The target, a DNA-binding MarR family transcriptional regulator from Actinomycetes: MSGNETPEPRWLDDRQQQVWRQWLLAHRELNALISRQLQADGGLSLPDFEVLVALSEAPDRRLRATVLADGMFWERSRLSHQVKRMEARGLVSRIDCEQDRRGAWIGITAEGQAALDKVAPGHVETVRRHLFDRLDEASLEALGRATSAVLDGIDGPEVTYPNTKVS
The binder, a nanobody, as it stands before any change: EVQLVESGGGLVQAGESLRLSCAASGSKRLQLIRGWYRQPPGKQREGVAAISRKSLTDYAESVKGRFAISKANAKNTVYLQMNSLRPEDTAVYYCKVLAGAVSYWGQGTQVTVSS

Computed backbone of the complex, before any changes:
Amino acid sequence: MSGNETPEPRWLDDRQQQVWRQWLLAHRELNALISRQLQADGGLSLPDFEVLVALSEAPDRRLRATVLADGMFWERSRLSHQVKRMEARGLVSRIDCEQDRRGAWIGITAEGQAALDKVAPGHVETVRRHLFDRLDEASLEALGRATSAVLDGIDGPEVTYPNTKVS
Amino acid sequence: EVQLVESGGGLVQAGESLRLSCAASGSKRLQLIRGWYRQPPGKQREGVAAISRKSLTDYAESVKGRFAISKANAKNTVYLQMNSLRPEDTAVYYCKVLAGAVSYWGQGTQVTVSS
Repeated sequence: MSGNETPEPRWLDDRQQQVWRQWLLAHRELNALISRQLQADGGLSLPDFEVLVALSEAPDRRLRATVLADGMFWERSRLSHQVKRMEARGLVSRIDCEQDRRGAWIGITAEGQAALDKVAPGHVETVRRHLFDRLDEASLEALGRATSAVLDGIDGPEVTYPNTKVS
Repeated sequence: EVQLVESGGGLVQAGESLRLSCAASGSKRLQLIRGWYRQPPGKQREGVAAISRKSLTDYAESVKGRFAISKANAKNTVYLQMNSLRPEDTAVYYCKVLAGAVSYWGQGTQVTVSS
């Protein structure tokens, strides 16, 4: 009867490990399919596409780099490299605003909008064919509940374990 | 499936304030960017304000300093506080959530600002 123990890991059982590995693999495989479709339809990478979507729907079709990076779940350096590559291809432009000294703005160009418009229909069809068309109604509802439960936990109060901090 | 419901529109006089709300059904709490849009009479829909998951905000120049976007993650709700309203702010206002390449729109709420 021990009274003071170091917490043991809550190891996944065999079924949980299998589901976890399937989740990771399905995500990776779907992203590979989407990336091939975007490349074939319009020479865009998935990161190119996501940046263009965010900017195309932004106020004045531009966002500050910090806002865009946060929306992408990216570090500022990753966004900076991505924007540089996209700017060299004419898809986006940096906009200096002397009155707003908090940093550079990034805007979508006419060429960027045209590239987005070209790949978007094929993107939707790819997602439908390879994810949603595979699911019956019960499976879709179960996936919705499962992902909702996960997201609720992530969006809640910060979770800490006895020996770690989460910032 | 996600349903977005805007509320808080109405008829007001120039200089007055309104507060719009957008409640989302379903689990969209980890959205990339949330925003407000408007469609003025006879014009295309335009973005007004955006808010990121860390509550960083951007505004169209025409509303900067007058409008404020905010969110309440626990309620899955986004707000737009509109102060010092002008007749040119007259539009149907829509909220939108962006999750990757997928966007969801609400039905819209009418805001009319008389001179």

Where do these two chains meet? The target offers a mixed surface. Glu57 and Asp70 lie in helices and carry negative charge, Arg62 and Arg64 lie in strands and carry positive charge, and among them are greasy patches such as Val53, Val67 and Phe73. The nanobody covers this surface with its three variable loops, CDR1, CDR2 and CDR3, helped by a few framework residues. Its Arg53 and Lys54 face Asp70, its Asp58 faces Arg64, its Lys96 faces Glu57, and its Leu56 rests against Thr66 and Val67. Residues are counted straight along each chain, not by an antibody numbering scheme. Every structure and every outcome described here is computed; none has been measured, and whether any of these designs really binds is unknown.

The starting design is the first current lead. What happens when three swaps enter it together, Ser27→Thr and Leu32→Pro in CDR1 and Arg53→Leu in CDR2? The trio ranks worse, and the lead stays as it is. Before the change, Ser27 hydrogen-bonds to the target's Asp152, Leu32 sits against Phe73, and Arg53 pairs its charge with Asp70 while also touching Phe73. The model gives no reliable placement for the new side chains. Leucine cannot form a salt bridge with Asp70, which may contribute, but the three effects cannot be separated.

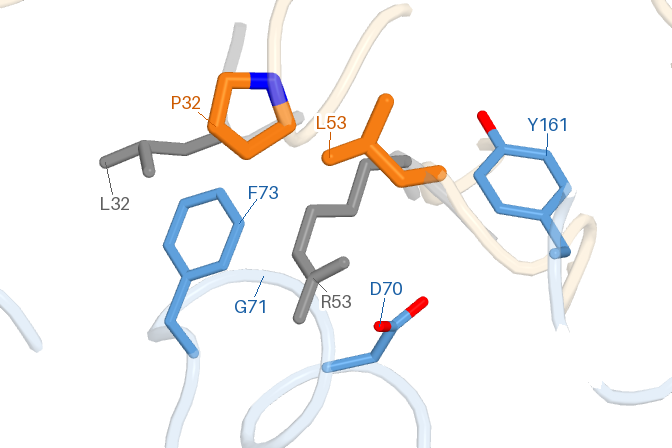
The swaps Arg53→Leu and Leu32→Pro, with old side chains in gray, new ones in orange and the target's Asp70, Gly71, Phe73 and Tyr161 in blue. Here and below, any dashes link polar atoms that lie close in one sampled model; some don't hold up in repeat predictions, and the text doesn't count them.

Now take one position alone, in the same lead. Asp58 sits in CDR2: what does Asp58→Arg do? It is predicted to impair binding, so Asp58 remains. The aspartate forms a salt bridge with the target's Arg64, hydrogen-bonds to that residue's backbone, and lies against Leu63, Val67 and Trp105. The new pose is too uncertain to read, but the likely trouble is charge: an arginine here brings a positive group towards a positive Arg64.

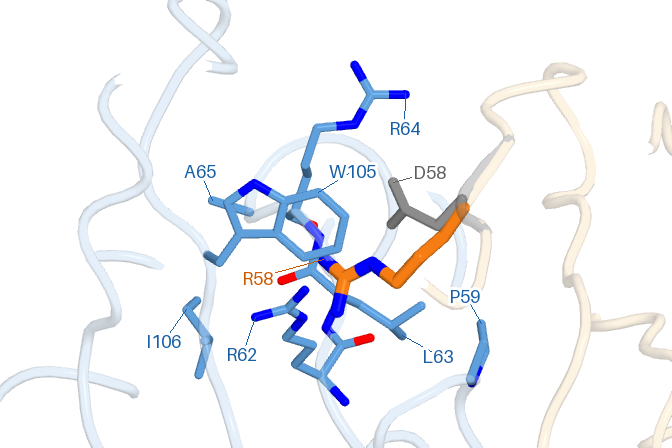
The swap Asp58→Arg, laid onto the earlier design's pose, near the target's Arg62, Leu63, Arg64 and Trp105.

Suppose the same aspartate becomes small and neutral, Asp58→Ser, while two greasy residues are trimmed, Ile33→Val in CDR1 and Leu56→Val in CDR2. How does that set fare? It comes out behind in the prediction and is not kept. Ile33 touches Gly71, Leu56 covers Thr66 and Val67, and Asp58 holds Arg64 as before. No trustworthy contacts are available for the replacements. Serine has no charge to offer Arg64, a plausible part of the loss, though the two trimmed side chains may share in it.

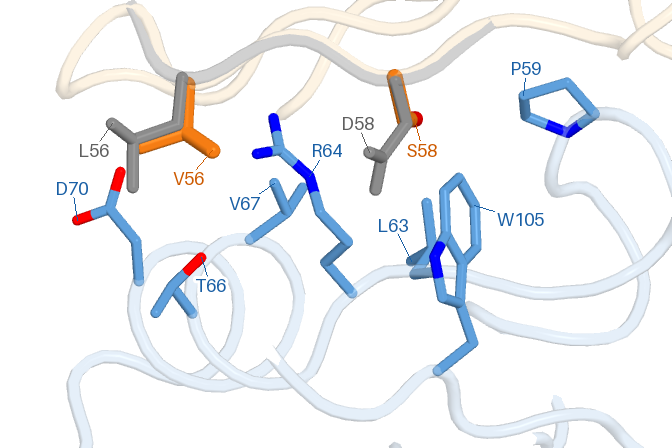
The swaps Asp58→Ser and Leu56→Val, laid onto the earlier design's pose, near the target's Leu63, Arg64, Thr66, Val67 and Trp105.

What if position 56 turns polar, Leu56→Ser, and Arg29→Gly removes a charged side chain from CDR1? The pair is a poorer predicted binder than the current lead, which again goes forward unchanged. Arg29 only grazes Asp152 and Asp155 at this stage, while Leu56 makes fuller contact with Thr66 and Val67. The variant's own contacts cannot be read with confidence. Serine is smaller and more polar than leucine, so weaker cover over Val67 is a reasonable guess, but glycine at 29 could matter too.

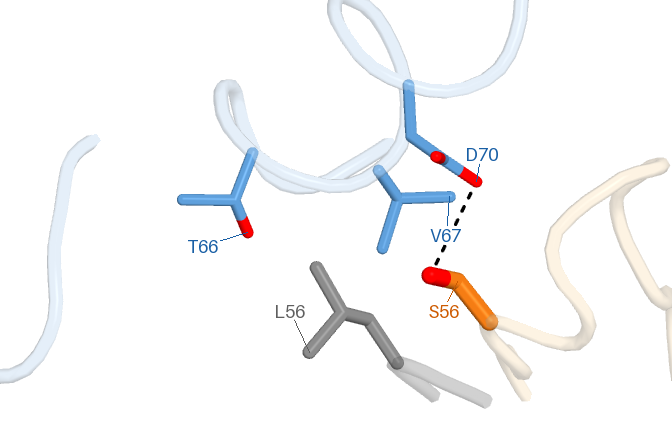
The swap Leu56→Ser near the target's Thr66, Val67 and Asp70.

Can one positive side chain stand in for another? Here Arg29→Lys and Lys96→Arg preserve charge in CDR1 and CDR3, while Lys54→Tyr gives it up in CDR2. The modelled interface deteriorates, and all three swaps are dropped. Lys96 forms a salt bridge with Glu57; Lys54 lies against Asp70 and hydrogen-bonds to it through its backbone. The new arrangement is not resolved clearly. Losing the positive charge of Lys54 beside Asp70 may hurt, yet nothing here isolates it from the other two.

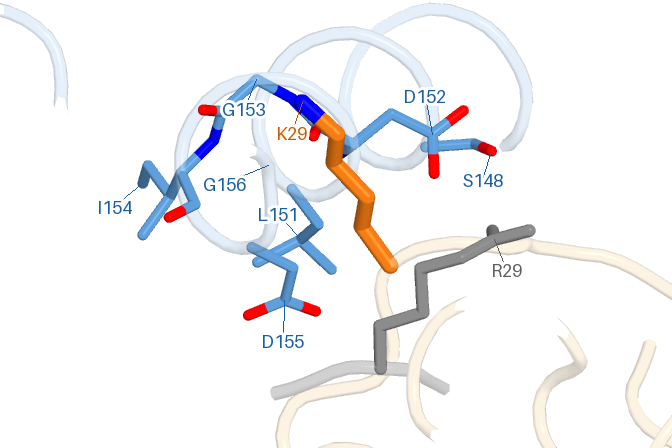
The swap Arg29→Lys, laid onto the earlier design's pose, near the target's Ser148, Leu151, Asp152 and Asp155.

Two CDR2 swaps come next: Ser52→Met, polar to greasy, and Leu56→Lys, greasy to charged. Which way does the pair go? It ranks worse, leaving the starting design in the lead. Ser52 hydrogen-bonds to Asp70, and Leu56 still covers Thr66 and Val67. Neither replacement has a dependable position in the model. Methionine's side chain cannot repeat serine's usual hydrogen bonding, which offers one possible reason, but the lysine may be equally to blame.

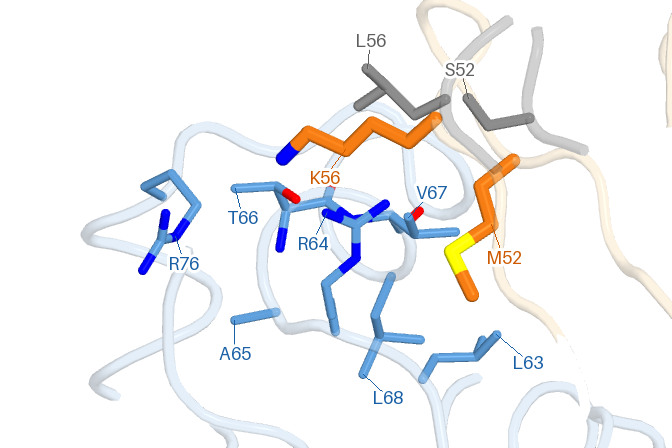
The swaps Ser52→Met and Leu56→Lys, laid onto the earlier design's pose, near the target's Leu63, Arg64, Thr66 and Val67.

Back to CDR1, and to a single swap: what does Leu32→Ala do? It is predicted to improve binding, and alanine is carried forward in a new current lead. The result is surprising on contacts alone, since Leu32 touches Phe73 and Ala32 keeps no steady contact with the target. Perhaps the smaller side chain relieves crowding near Phe73, but the contacts themselves do not show why.

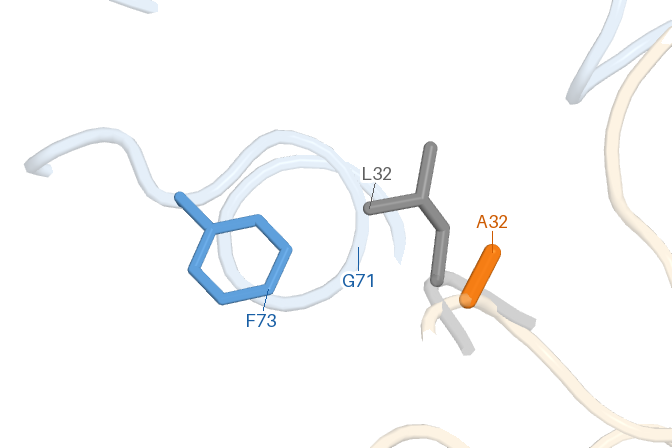
The swap Leu32→Ala near the target's Gly71 and Phe73.

With Ala32 in place, position 56 returns, this time with an aromatic ring and no other change: Leu56→Tyr. Does the lead gain by it? The variant comes out far behind in the prediction, and Leu56 stays. Leucine covers Thr66 and Val67; where the tyrosine goes is unclear. Its greater bulk may not be accommodated by the surroundings as they are, but that is only an inference.

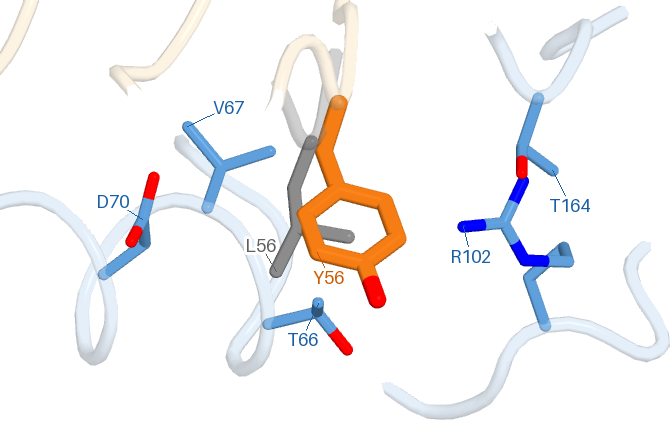
The swap Leu56→Tyr near the target's Thr66, Val67, Asp70 and Arg102.

What does a large greasy side chain add in CDR3, where Gly100→Leu is the only swap? Next to nothing: it ranks level with the current lead and is not adopted. Gly100 just reaches the target's Val53, and so does Leu100. With so little change in contact, a flat result is easy to accept.

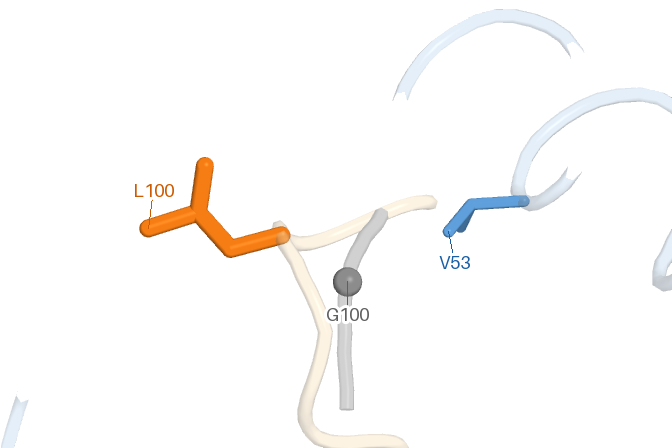
The swap Gly100→Leu near the target's Val53.

Consider three swaps at once: Asp58→Ser in CDR2, with Lys96→Arg and Leu98→Tyr in CDR3. What becomes of the lead? The trio is a much poorer predicted binder, and none of it is kept. Asp58 gives up its charged partnership with Arg64. Lys96 has a salt bridge to Glu57, which an arginine could in principle also make, and Leu98 lightly touches Glu57. The variant's contacts are not reliable enough to compare. The missing negative charge opposite Arg64 is a fair suspect, not a proven one.

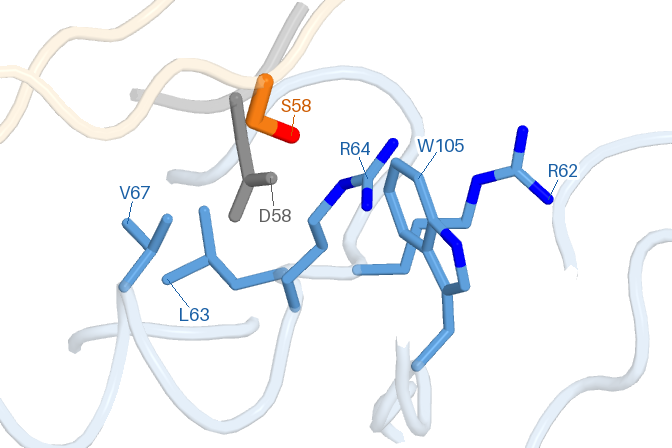
The swap Asp58→Ser near the target's Arg62, Leu63, Arg64, Val67 and Trp105.

Does tyrosine at 56 fare differently with a partner in CDR3? This trial joins Leu56→Tyr to Val102→Thr. The modelled interface deteriorates sharply, so both swaps are left behind. Leu56 has its usual contact with Thr66 and Val67, while Val102 has no steady contact with the target at all. Since the new placement is unclear, the contacts do not say how much each swap contributes.

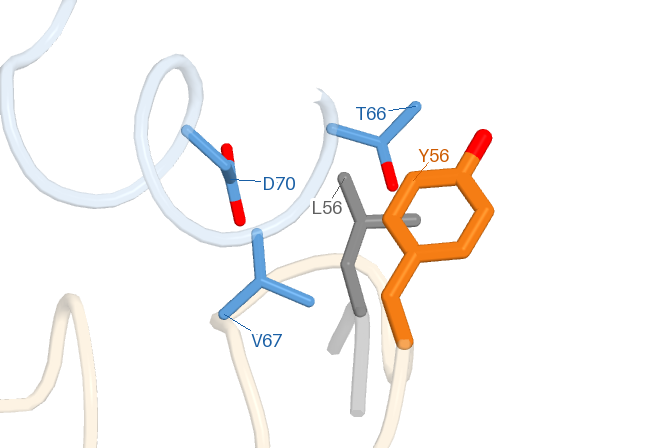
The swap Leu56→Tyr, from the pair with Val102→Thr, near the target's Thr66, Val67 and Asp70.

And if the partners are greasy ones, Ala99→Val and Gly100→Leu, alongside the same Leu56→Tyr? The trio ranks better, and all three swaps join the current lead. Tyr56 now lies against Asp70 as well as Thr66 and Val67. Nearby, Ser52 touches Val67, Arg53 packs against Asp70, and Lys28 gains a backbone hydrogen bond to Asp152. Neither Val99 nor Leu100 holds the target steadily, so any help from them may be indirect, perhaps by filling space around the loops. The gain belongs to the set.

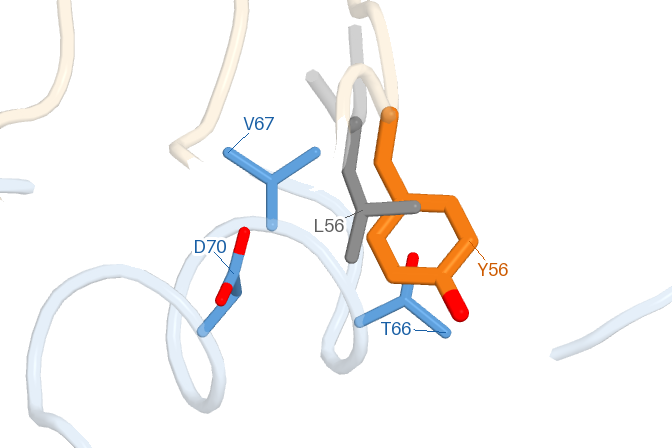
The swap Leu56→Tyr, from the trio with Ala99→Val and Gly100→Leu, near the target's Thr66, Val67 and Asp70.

Next, Ser55→Gly in CDR2 is paired with Val102→Thr in CDR3. How does this lead take them? Predicted binding is severely impaired, and neither swap is retained. Position 55 only skims Asp70 before and after, and position 102 stays clear of the target. The one listed loss is Lys28's backbone hydrogen bond to Asp152, which seems too little to explain so large a drop.

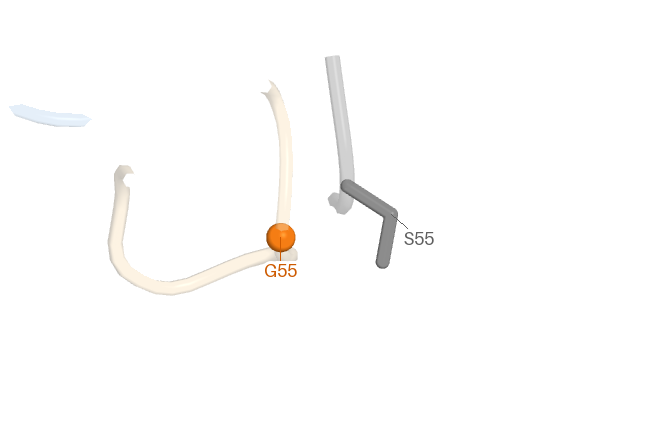
The swap Ser55→Gly, with no target residue close enough to be drawn.

Keep Ser55→Gly, but pair it instead with Arg34→Met in CDR1. What now? The pair comes out ahead in the prediction, and both swaps enter the current lead. Residue 34 has no steady target contact in either form, and Gly55 still only brushes Asp70. The Lys28 hydrogen bond disappears here too, while Val99 now meets Phe73. That greasy contact may help, but why these two swaps should produce it remains unexplained.

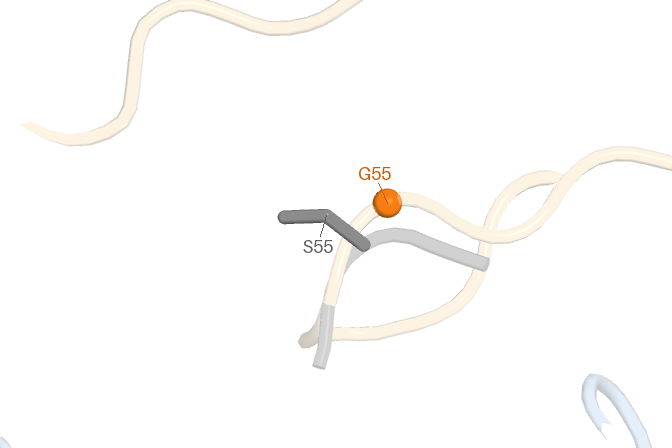
The swap Ser55→Gly, from the pair with Arg34→Met, with no target residue close enough to be drawn.

What follows when Arg53→Tyr in CDR2 is combined with Lys96→Arg and Ala101→Glu in CDR3? The variant ranks far worse, and the lead stands. This time the contacts are legible. Tyr53 keeps the backbone hydrogen bond to Asp70 but leaves Phe73, and Arg96 keeps the salt bridge to Glu57. Glu101 gains a hydrogen bond to His123, yet gives up Val53 and sits near Glu50. Two negative charges close together are a likely cost, though Val99 also loses Phe73 and the trio cannot be untangled.

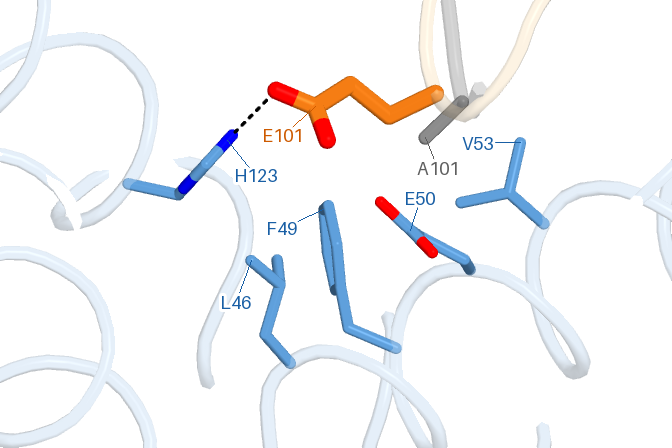
The swap Ala101→Glu near the target's Leu46, Phe49, Glu50, Val53 and His123.

Last, a single swap in CDR3, Leu98→Phe: does an aromatic ring serve better than leucine? It is a far poorer predicted binder, and Leu98 remains. Leucine touches Ala54; phenylalanine reaches Ala54, Glu57 and Ala58. Yet the whole pose shifts, Arg29 loses its salt bridge with Asp155, and Ala32 leaves Gly71 and Phe73. The larger ring perhaps cannot fit without displacing the binder, so contacts gained locally are paid for elsewhere.

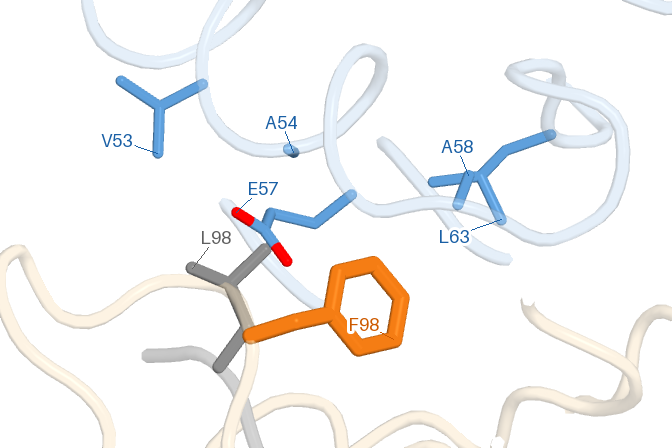
The swap Leu98→Phe near the target's Val53, Ala54, Glu57, Ala58 and Leu63.

The best design overall is therefore the lead that carries Leu32→Ala, Arg34→Met, Ser55→Gly, Leu56→Tyr, Ala99→Val and Gly100→Leu, and it ranks far better than the start: EVQLVESGGGLVQAGESLRLSCAASGSKRLQAIMGWYRQPPGKQREGVAAISRKGYTDYAESVKGRFAISKANAKNTVYLQMNSLRPEDTAVYYCKVLVLAVSYWGQGTQVTVSS

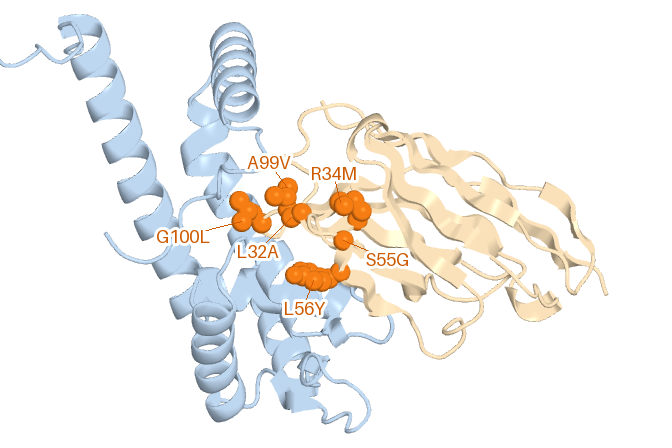
The whole final complex, target in pale blue and binder in pale orange, with the side chains that differ from the start shown as orange spheres.

So what does this target want from a binder? The predictions favor charges that answer its own. At 58, keep an aspartate for Arg64: arginine alone loses, and serine loses in both of its combinations. At 96, a positive side chain suits Glu57; arginine can make that salt bridge, but it appears only in losing combinations, so lysine is the safer choice. At 53, arginine is favored near Asp70 and Phe73, although leucine and tyrosine were never tried alone. Arg29, which meets Asp155 in the final model, also looks worth keeping, with the same caution.

The greasy positions depend on size and surroundings. At 32, small alanine beats leucine. At 98, leucine is favored: phenylalanine alone does great harm, and tyrosine fails in company. At 56, tyrosine is favored only alongside Val99 and Leu100; without them it falls far behind, and valine, serine and lysine all sit in losing sets. At 101, small alanine suits the patch around Phe49 and Val53, and a negative charge near Glu50 is best avoided.

Some lessons lie away from the contacts. Threonine at 102 appears in two large losses, never alone, so valine is the prudent choice. Glycine at 55 goes with one large loss and one gain, so its partners seem to matter. Above all, the predictions favor judging a side chain by what it does to the whole pose, not by the contacts it adds.